# Mutating a nanobody against a DUF7674 domain-containing protein

The target was a DUF7674 domain-containing protein from Sphingobacteriaceae.

Target sequence, possibly one domain of the protein: MNKINQDEIPDIISAEIPEIKREISELSRENLAGALQVVVSYIRDRITVHEIAKVIYSISLVGWIYNCGNERVKDLIENLFVRSFNGMRKLCSQYEWGLIEKRIPIKLLTVYTKQQY

Starting nanobody, numbered sequentially along the chain: QVQLQESGGGLVQAGDSLRLSCAASGRTSSIYEMGWFRQAPGKEREFVAGIEWSDGSTHYADFVKGRFTISRDNVKNTVYLQMNSLKPEDTAVYYCAAEVLFPRGSVPIPDFYWGQGTQVTVSS

Modelled complex:
């Protein structure tokens, strides 16, 4: 698995989700927690307008970042991004959440289910 | 682009063993991880075991406690779940899943495929 540096992550997010590029660019490059919060807000906005494909893509991107990131990156994603899944779920119909859940990266889904005990 | 076919489920008694298989077909060269989840009636789907395709590294849920072993056959593009010392609590539909990397934008983004599931029933 190729590793990525934490300071590359804002550029990766901006390249893959251009709609939030400006908001990401306003953060310091070390502020990964802030960048993840921007992604969470973007996902919530996409859910409210029923753009489920964009939601799935954004979650898949964070899953890739999780796989390639160091322990610090993994901790932030688990404790910030995955912790936000319940908030996303509440905005979805049962049908919409079913579509999203089937596409959650395996390692993120594993974390999420452990958090629900 | 990837099709998953589970097999090997059935009805067994507590203490018995069972071996599940999941054969992948289609664009299998892009598979990066495969694994097993299970879902009992009225419960949420839960992770069981996973194996990374590149180096064969394995991961297990805590409830497995060494009773289950995931393995692979690279030639057949197949993963196996050997389930020993089965308990009634292991009764569930077992789903195979594959994580596949496709180039999209500037990075390879994972995509996911699920099998139809195979029933495992463990009677006391």
């Amino acid at each position: 698995m190729n590793k990525i540096n934490q300071d590359e992550i804002p550029d990766i997010i901006s390249a893959e989700i251009p709609e939030i590029k400006r908001e990401i660019s306003e953060l310091s490059r070390e502020n990964l927690a802030g960048a993840l919060q921007v992604v969470v807000s973007y996902i919530r906005d996409r859910i409210t307008v029923h753009e489920i494909a964009k939601v799935i893509y954004s979650i898949s991107l964070v899953g890739w970042i999780y796989n390639c990131g160091n322990e610090r990156v993994k901790d932030l994603i688990e404790n910030l991004f995955v912790r936000s899944f319940n908030g996303m779920r509440k905005l979805c119909s049962q049908y919409e959440w079913g579509l999203i859940e089937k596409r959650i990266p395996i390692k993120l889904l594993t974390v999420y289910t452990k958090q629900q005990y | 682009q990837v099709q998953l076919q589970e097999s090997g489920g059935g009805l067994v008694q507590a203490g018995d063993s069972l071996r599940l298989s999941c054969a992948a077909s289609g664009r299998t060269s892009s598979i990066y991880e495969m694994g097993w989840f299970r879902q009992a009636p009225g419960k949420e789907r839960e992770f069981v075991a996973g194996i990374e395709w590149s180096d064969g590294s394995t991961h297990y849920a805590d409830f497995v406690k060494g009773r289950f072993t995931i393995s692979r056959d690279n030639v057949k593009n197949t993963v196996y779940l050997q389930m020993n010392s089965l308990k009634p609590e292991d009764t569930a539909v077992y789903y195979c899943a594959a994580e596949v990397l496709f180039p999209r934008g500037s990075v390879p983004i994972p995509d996911f495929y699920w099998g139809q599931g195979t029933q495992v029933t463990v009677s006391s």

All structures and all gains or losses in binding were computed, and none was checked by experiment.

## Step 1: S106R

S106R, in the binder's CDR3, ranked lower than the starting design. The serine had made hydrogen bonds to target E16, including one through its backbone. Arginine could in principle pair with that glutamate, but the variant could not be placed reliably on the target. The long side chain may have been hard to accommodate.

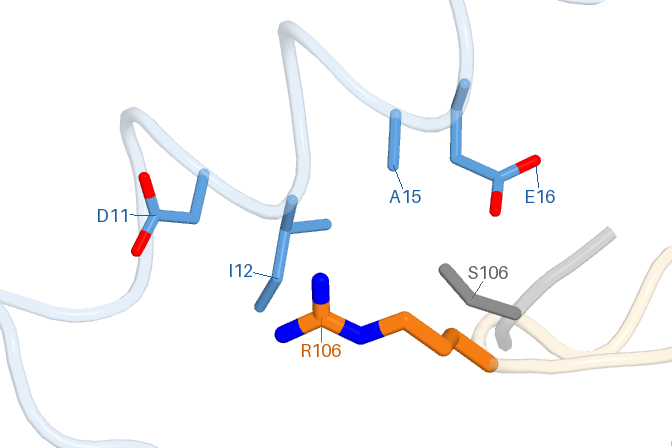
S106R near target I12, A15 and E16, with the old side chain gray, the new one orange and target residues blue. Throughout, dashed lines are the polar contacts of just the one model drawn; the text follows the consensus of the predictions, so the two can differ.

## Step 2: S106G/F112Y

The CDR3 pair S106G/F112Y was predicted to weaken binding. Glycine removed the hydroxyl facing target E16, while tyrosine added one to a ring that had rested against target R103, I104, P105 and I106. No dependable model of the complex emerged, and either mutation could have been responsible.

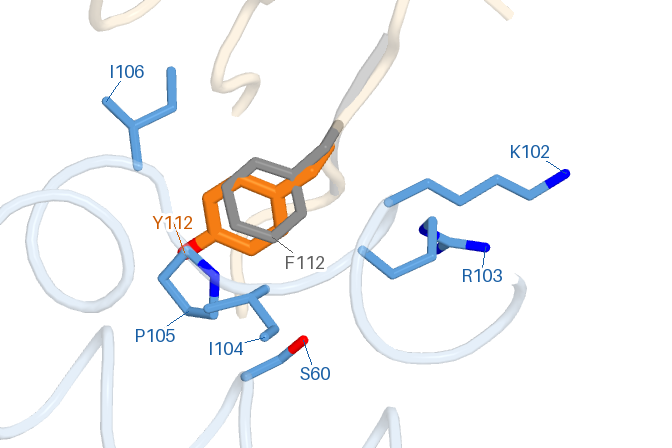
F112Y beside the target stretch from K102 to I106.

## Step 3: A98V/P108S

Predicted affinity was lower with A98V/P108S, both in CDR3. Binder A98 had only grazed target I106, whereas P108 had lain against target W64 and made a backbone hydrogen bond to it. Extra bulk or a looser loop might explain the loss, but the variant's position was uncertain.

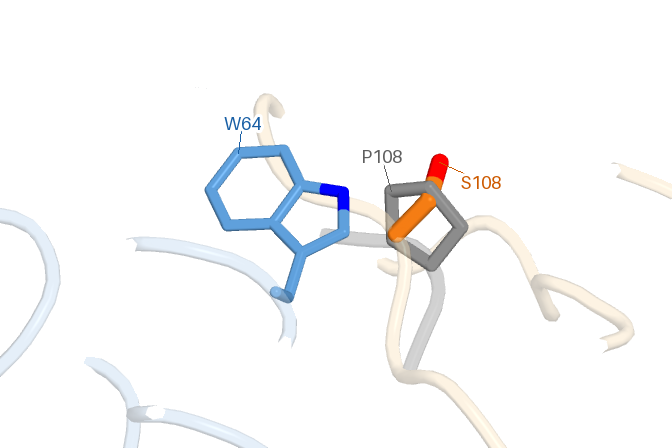
P108S beside target W64.

## Step 4: P108Q

P108Q left the ranking essentially unchanged and was not kept. Glutamine preserved both interactions with target W64, so proline was evidently not required for them. Elsewhere, binder R104 gained a hydrogen bond to target Y57 and binder F47 reached target I106, perhaps offsetting lost hydrogen bonds to target E16 and reduced packing against target S60.

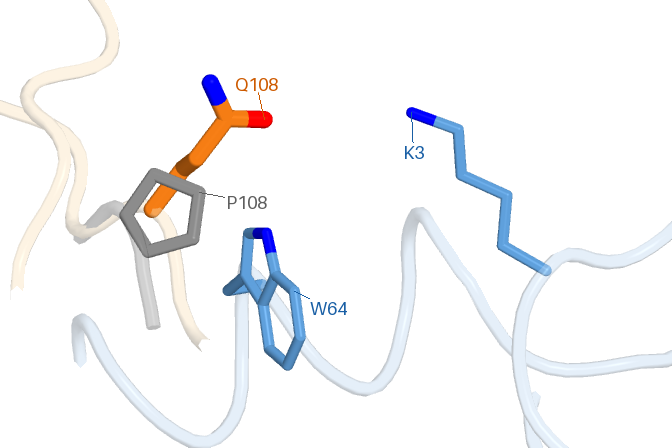
P108Q with target K3 and W64.

## Step 5: S106D

With S106D, the design ranked lower. Aspartate put a negative charge where serine had bonded to target E16, making repulsion plausible, although the new contacts could not be established. Since positively charged arginine had also lost ground, the site seemed to suit a small, neutral hydrogen-bonding residue.

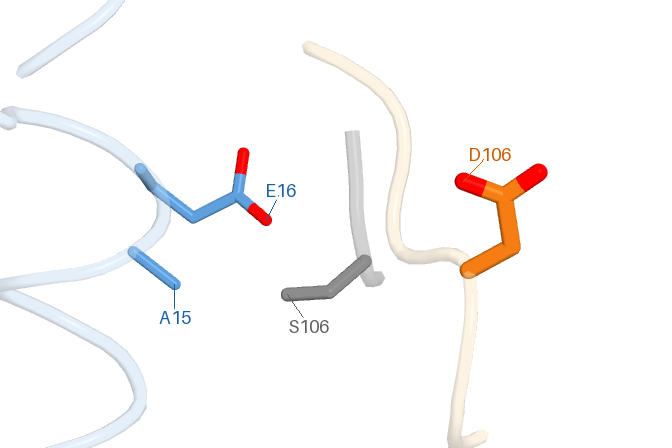
S106D laid onto the earlier design's pose, near target A15 and E16.

## Step 6: A97M

A97M, at the base of CDR3, made no clear difference to predicted affinity. Methionine settled against target I106, which alanine had scarcely reached, and so did binder F47, but binder F112 lost its contact there. Packing appeared to have been mostly redistributed, and the starting design remained the best so far.

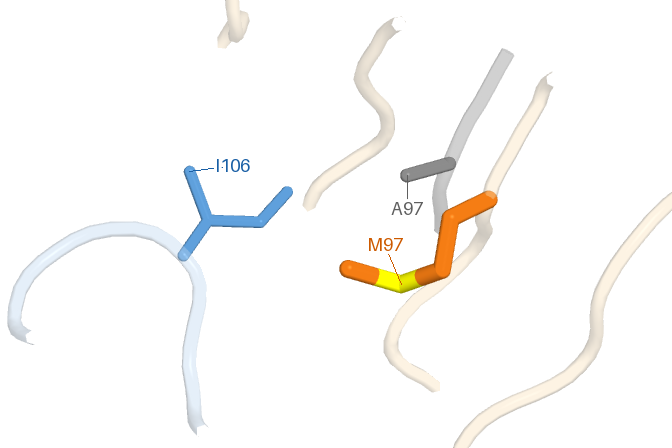
A97M beside target I106.

## Step 7: E52A/I109P

Together, E52A in CDR2 and I109P in CDR3 were predicted to weaken binding. Alanine could not keep the salt bridge to target K107, and proline replaced a side chain nestled against target Y57, S60 and L61. Either change could have been costly, and there was no reliable structure to help separate them.

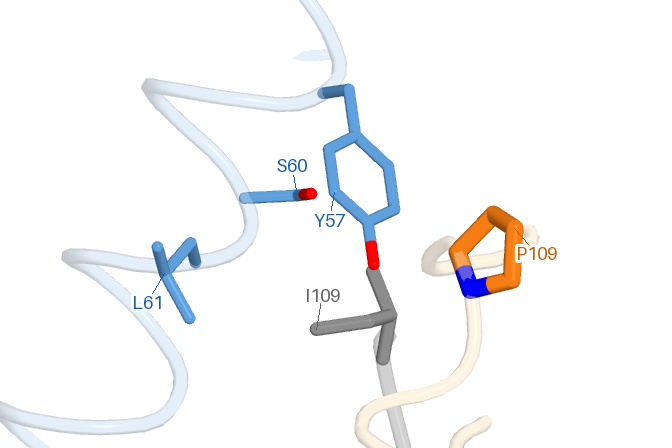
I109P with target Y57, S60 and L61.

## Step 8: L101F

The CDR3 mutation L101F ranked lower. Leucine had made only glancing contact with target W64. A larger aromatic ring might have extended that contact or crowded the loop, but the modelled complex was too uncertain to explain the result.

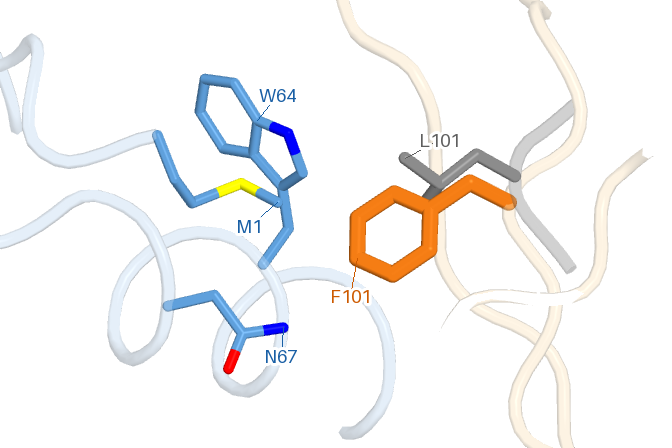
L101F near target M1, W64 and N67.

## Step 9: E33I

E33I, in CDR1, ranked far higher and became the best design so far. Glutamate had leaned on target K107 without forming a salt bridge. Isoleucine kept that packing and also reached target I106, suggesting that this spot suited a nonpolar side chain. Binder Y32 gained a hydrogen bond to target K107, although binder P108 lost its bond to target W64 and binder F112 parted from target I106.

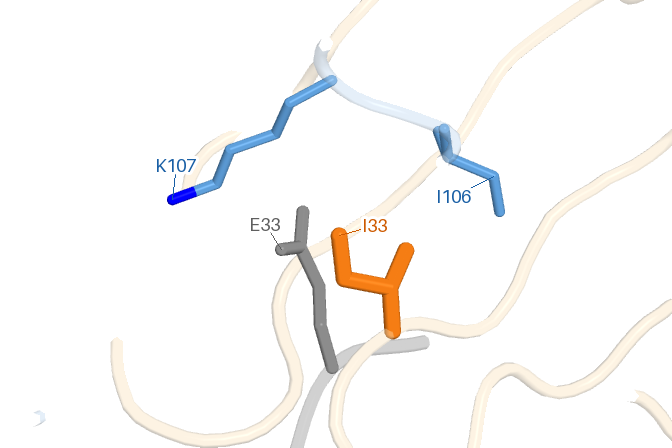
E33I with target I106 and K107.

## Step 10: E99N

Added to the E33I design, E99N made predicted affinity far lower. This CDR3 glutamate had touched target P105 and hydrogen-bonded to the backbone of target I106. Asparagine is shorter and uncharged, so it may have failed to hold that bond, though the variant gave no trustworthy pose.

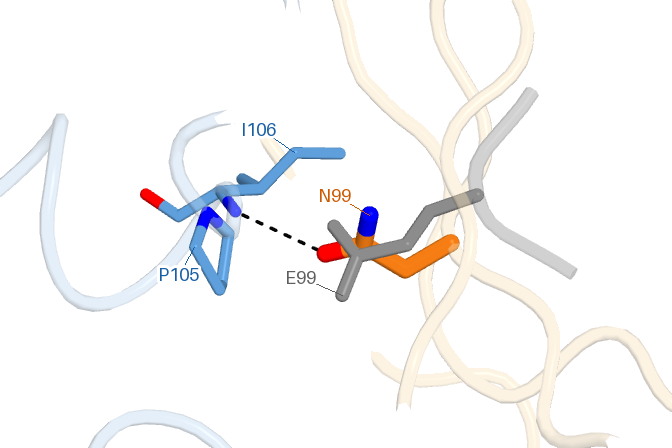
E99N with target P105 and I106.

## Step 11: F112D

F112D, in CDR3, was predicted to weaken binding greatly. In the best design so far, the phenylalanine lay against target R103 and I104. The new arrangement remained unresolved, but a small, charged aspartate probably could not replace the ring's broad nonpolar surface, even with an arginine nearby.

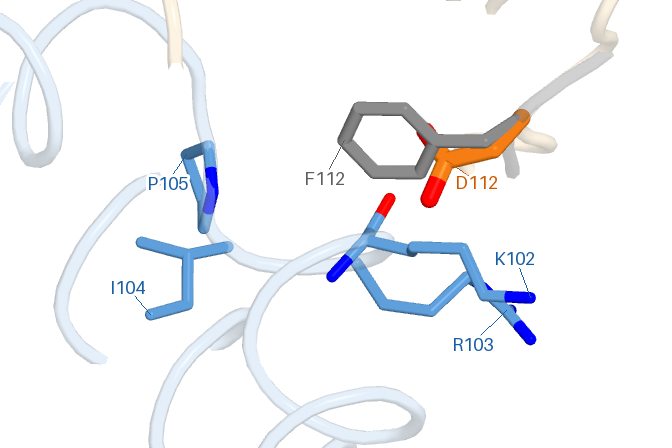
F112D laid onto the earlier design's pose, beside target K102, R103, I104 and P105.

## Step 12: F102E/P108V

The CDR3 pair F102E/P108V was predicted to strengthen binding greatly, and both mutations were carried forward with E33I. Binder position 102 had no persistent target contact before or after, and valine sat against target W64 as proline had. The contacts did not explain the gain, and neither mutation could be credited alone.

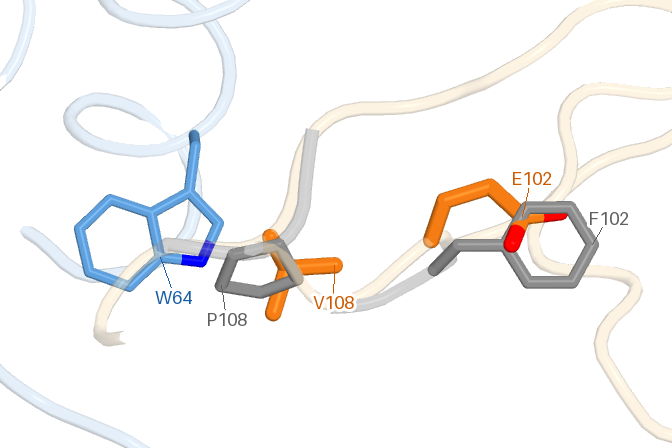
F102E/P108V with target W64.

## Step 13: Y32D

Y32D, in CDR1, ranked far lower than the best design so far. Tyrosine had rested on target N67 and hydrogen-bonded to both it and target K107. Aspartate held no lasting contact, presumably because it was too short to reach them. Binder H59 also lost touch with target K107.

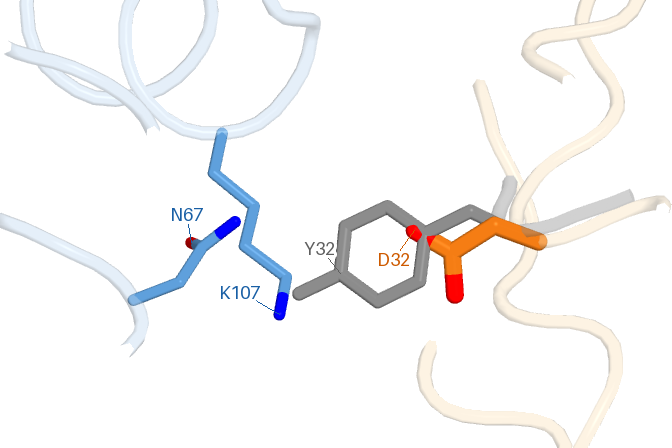
Y32D with target N67 and K107.

## Step 14: V108Q

Predicted affinity was higher with V108Q, which joined E33I and F102E in the best design so far. Glutamine only brushed target W64, where valine had packed, so the contacts offered no reason for the gain. The same residue had made no clear difference in step 4, but there it replaced proline in a different background.

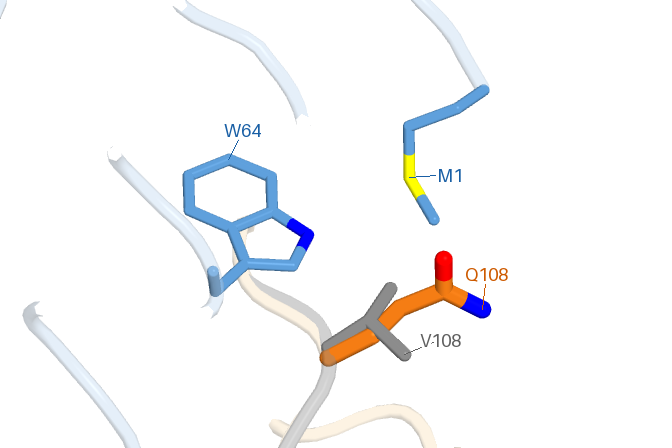
V108Q near target M1 and W64.

## Step 15: I109R

I109R, in CDR3, ranked far lower. Isoleucine had fitted against target Y57 and S60. Arginine hydrogen-bonded to both, packed against target Y57 and L61, and formed a salt bridge with target E16. However, binder V107 lost contact with target E16 and L61, as did binder H59 with target K107. Those losses, and the cost of stripping water from a charge, may have outweighed the new bonds.

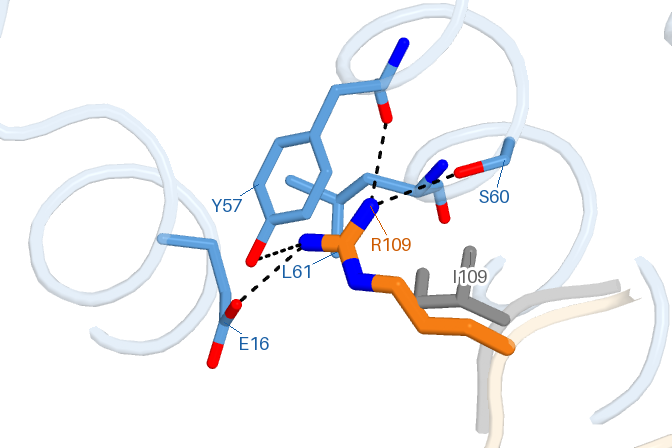
I109R with target E16, Y57, S60 and L61.

## Step 16: I109T/D111Y

Predicted affinity was far lower for I109T/D111Y, both in CDR3. Threonine retained the packing against target Y57 and S60, but tyrosine gave up aspartate's salt bridge to target R103 and found no stable partner. A hydrogen bond gained between binder S106 and target E16 did not compensate. The missing salt bridge was a plausible cause, though threonine's greater polarity could also have mattered.

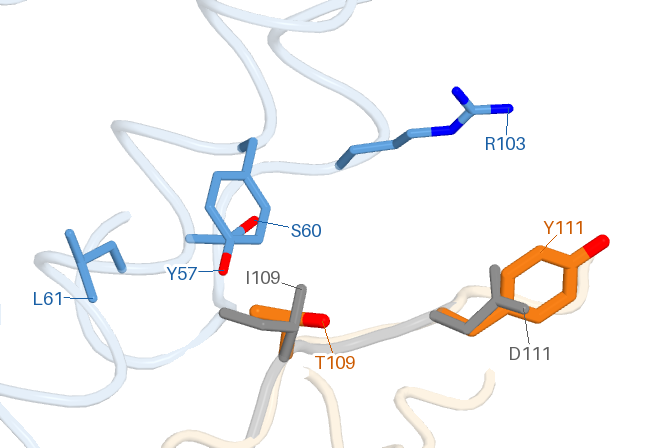
I109T/D111Y with target Y57, S60, L61 and R103.

## The final design and what the predictions favored

The best design overall came from step 14. It carried E33I/F102E/P108Q and ranked far higher than the start.

Final sequence: QVQLQESGGGLVQAGDSLRLSCAASGRTSSIYIMGWFRQAPGKEREFVAGIEWSDGSTHYADFVKGRFTISRDNVKNTVYLQMNSLKPEDTAVYYCAAEVLEPRGSVQIPDFYWGQGTQVTVSS

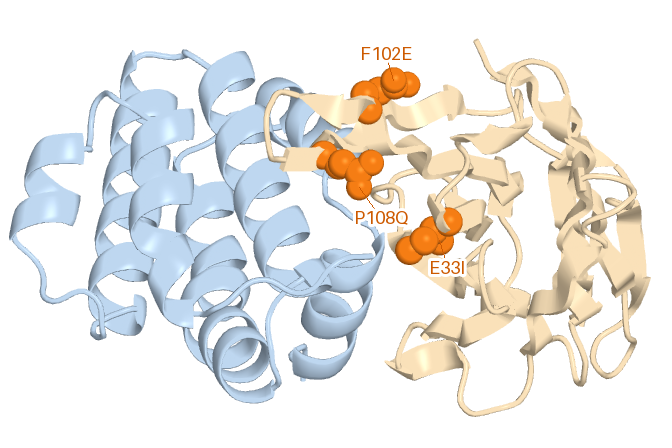
The final complex, with the target pale blue, the binder pale orange and the side chains that differ from the start as orange spheres.

The predictions favored nonpolar cover for target I106 and L109. Binder I33 met the first, and framework residues F37 and F47 met both. Nearby, they favored side chains long enough to make specific hydrogen bonds: binder Y32 to target N67 and K107, and binder E99 to the backbone of target I106. Acidic binder residues E44, E52 and D111 paired with target R89, K107 and R103, respectively, although none was mutated alone.

In CDR3, the preferred binder kept a small, neutral serine at 106, a hydrophobic isoleucine at 109 against target Y57 and S60, and an aromatic ring at 112 against target R103 and I104. Position 108 tolerated change, with glutamine ranking above valine, while the contribution of binder E102 remained unclear.

For the binder, the predictions argued against charge at 106, arginine at 109, aspartate at 32 or 112, asparagine at 99 and phenylalanine at 101. They also argued against adding polar bonds at the expense of packing already in place.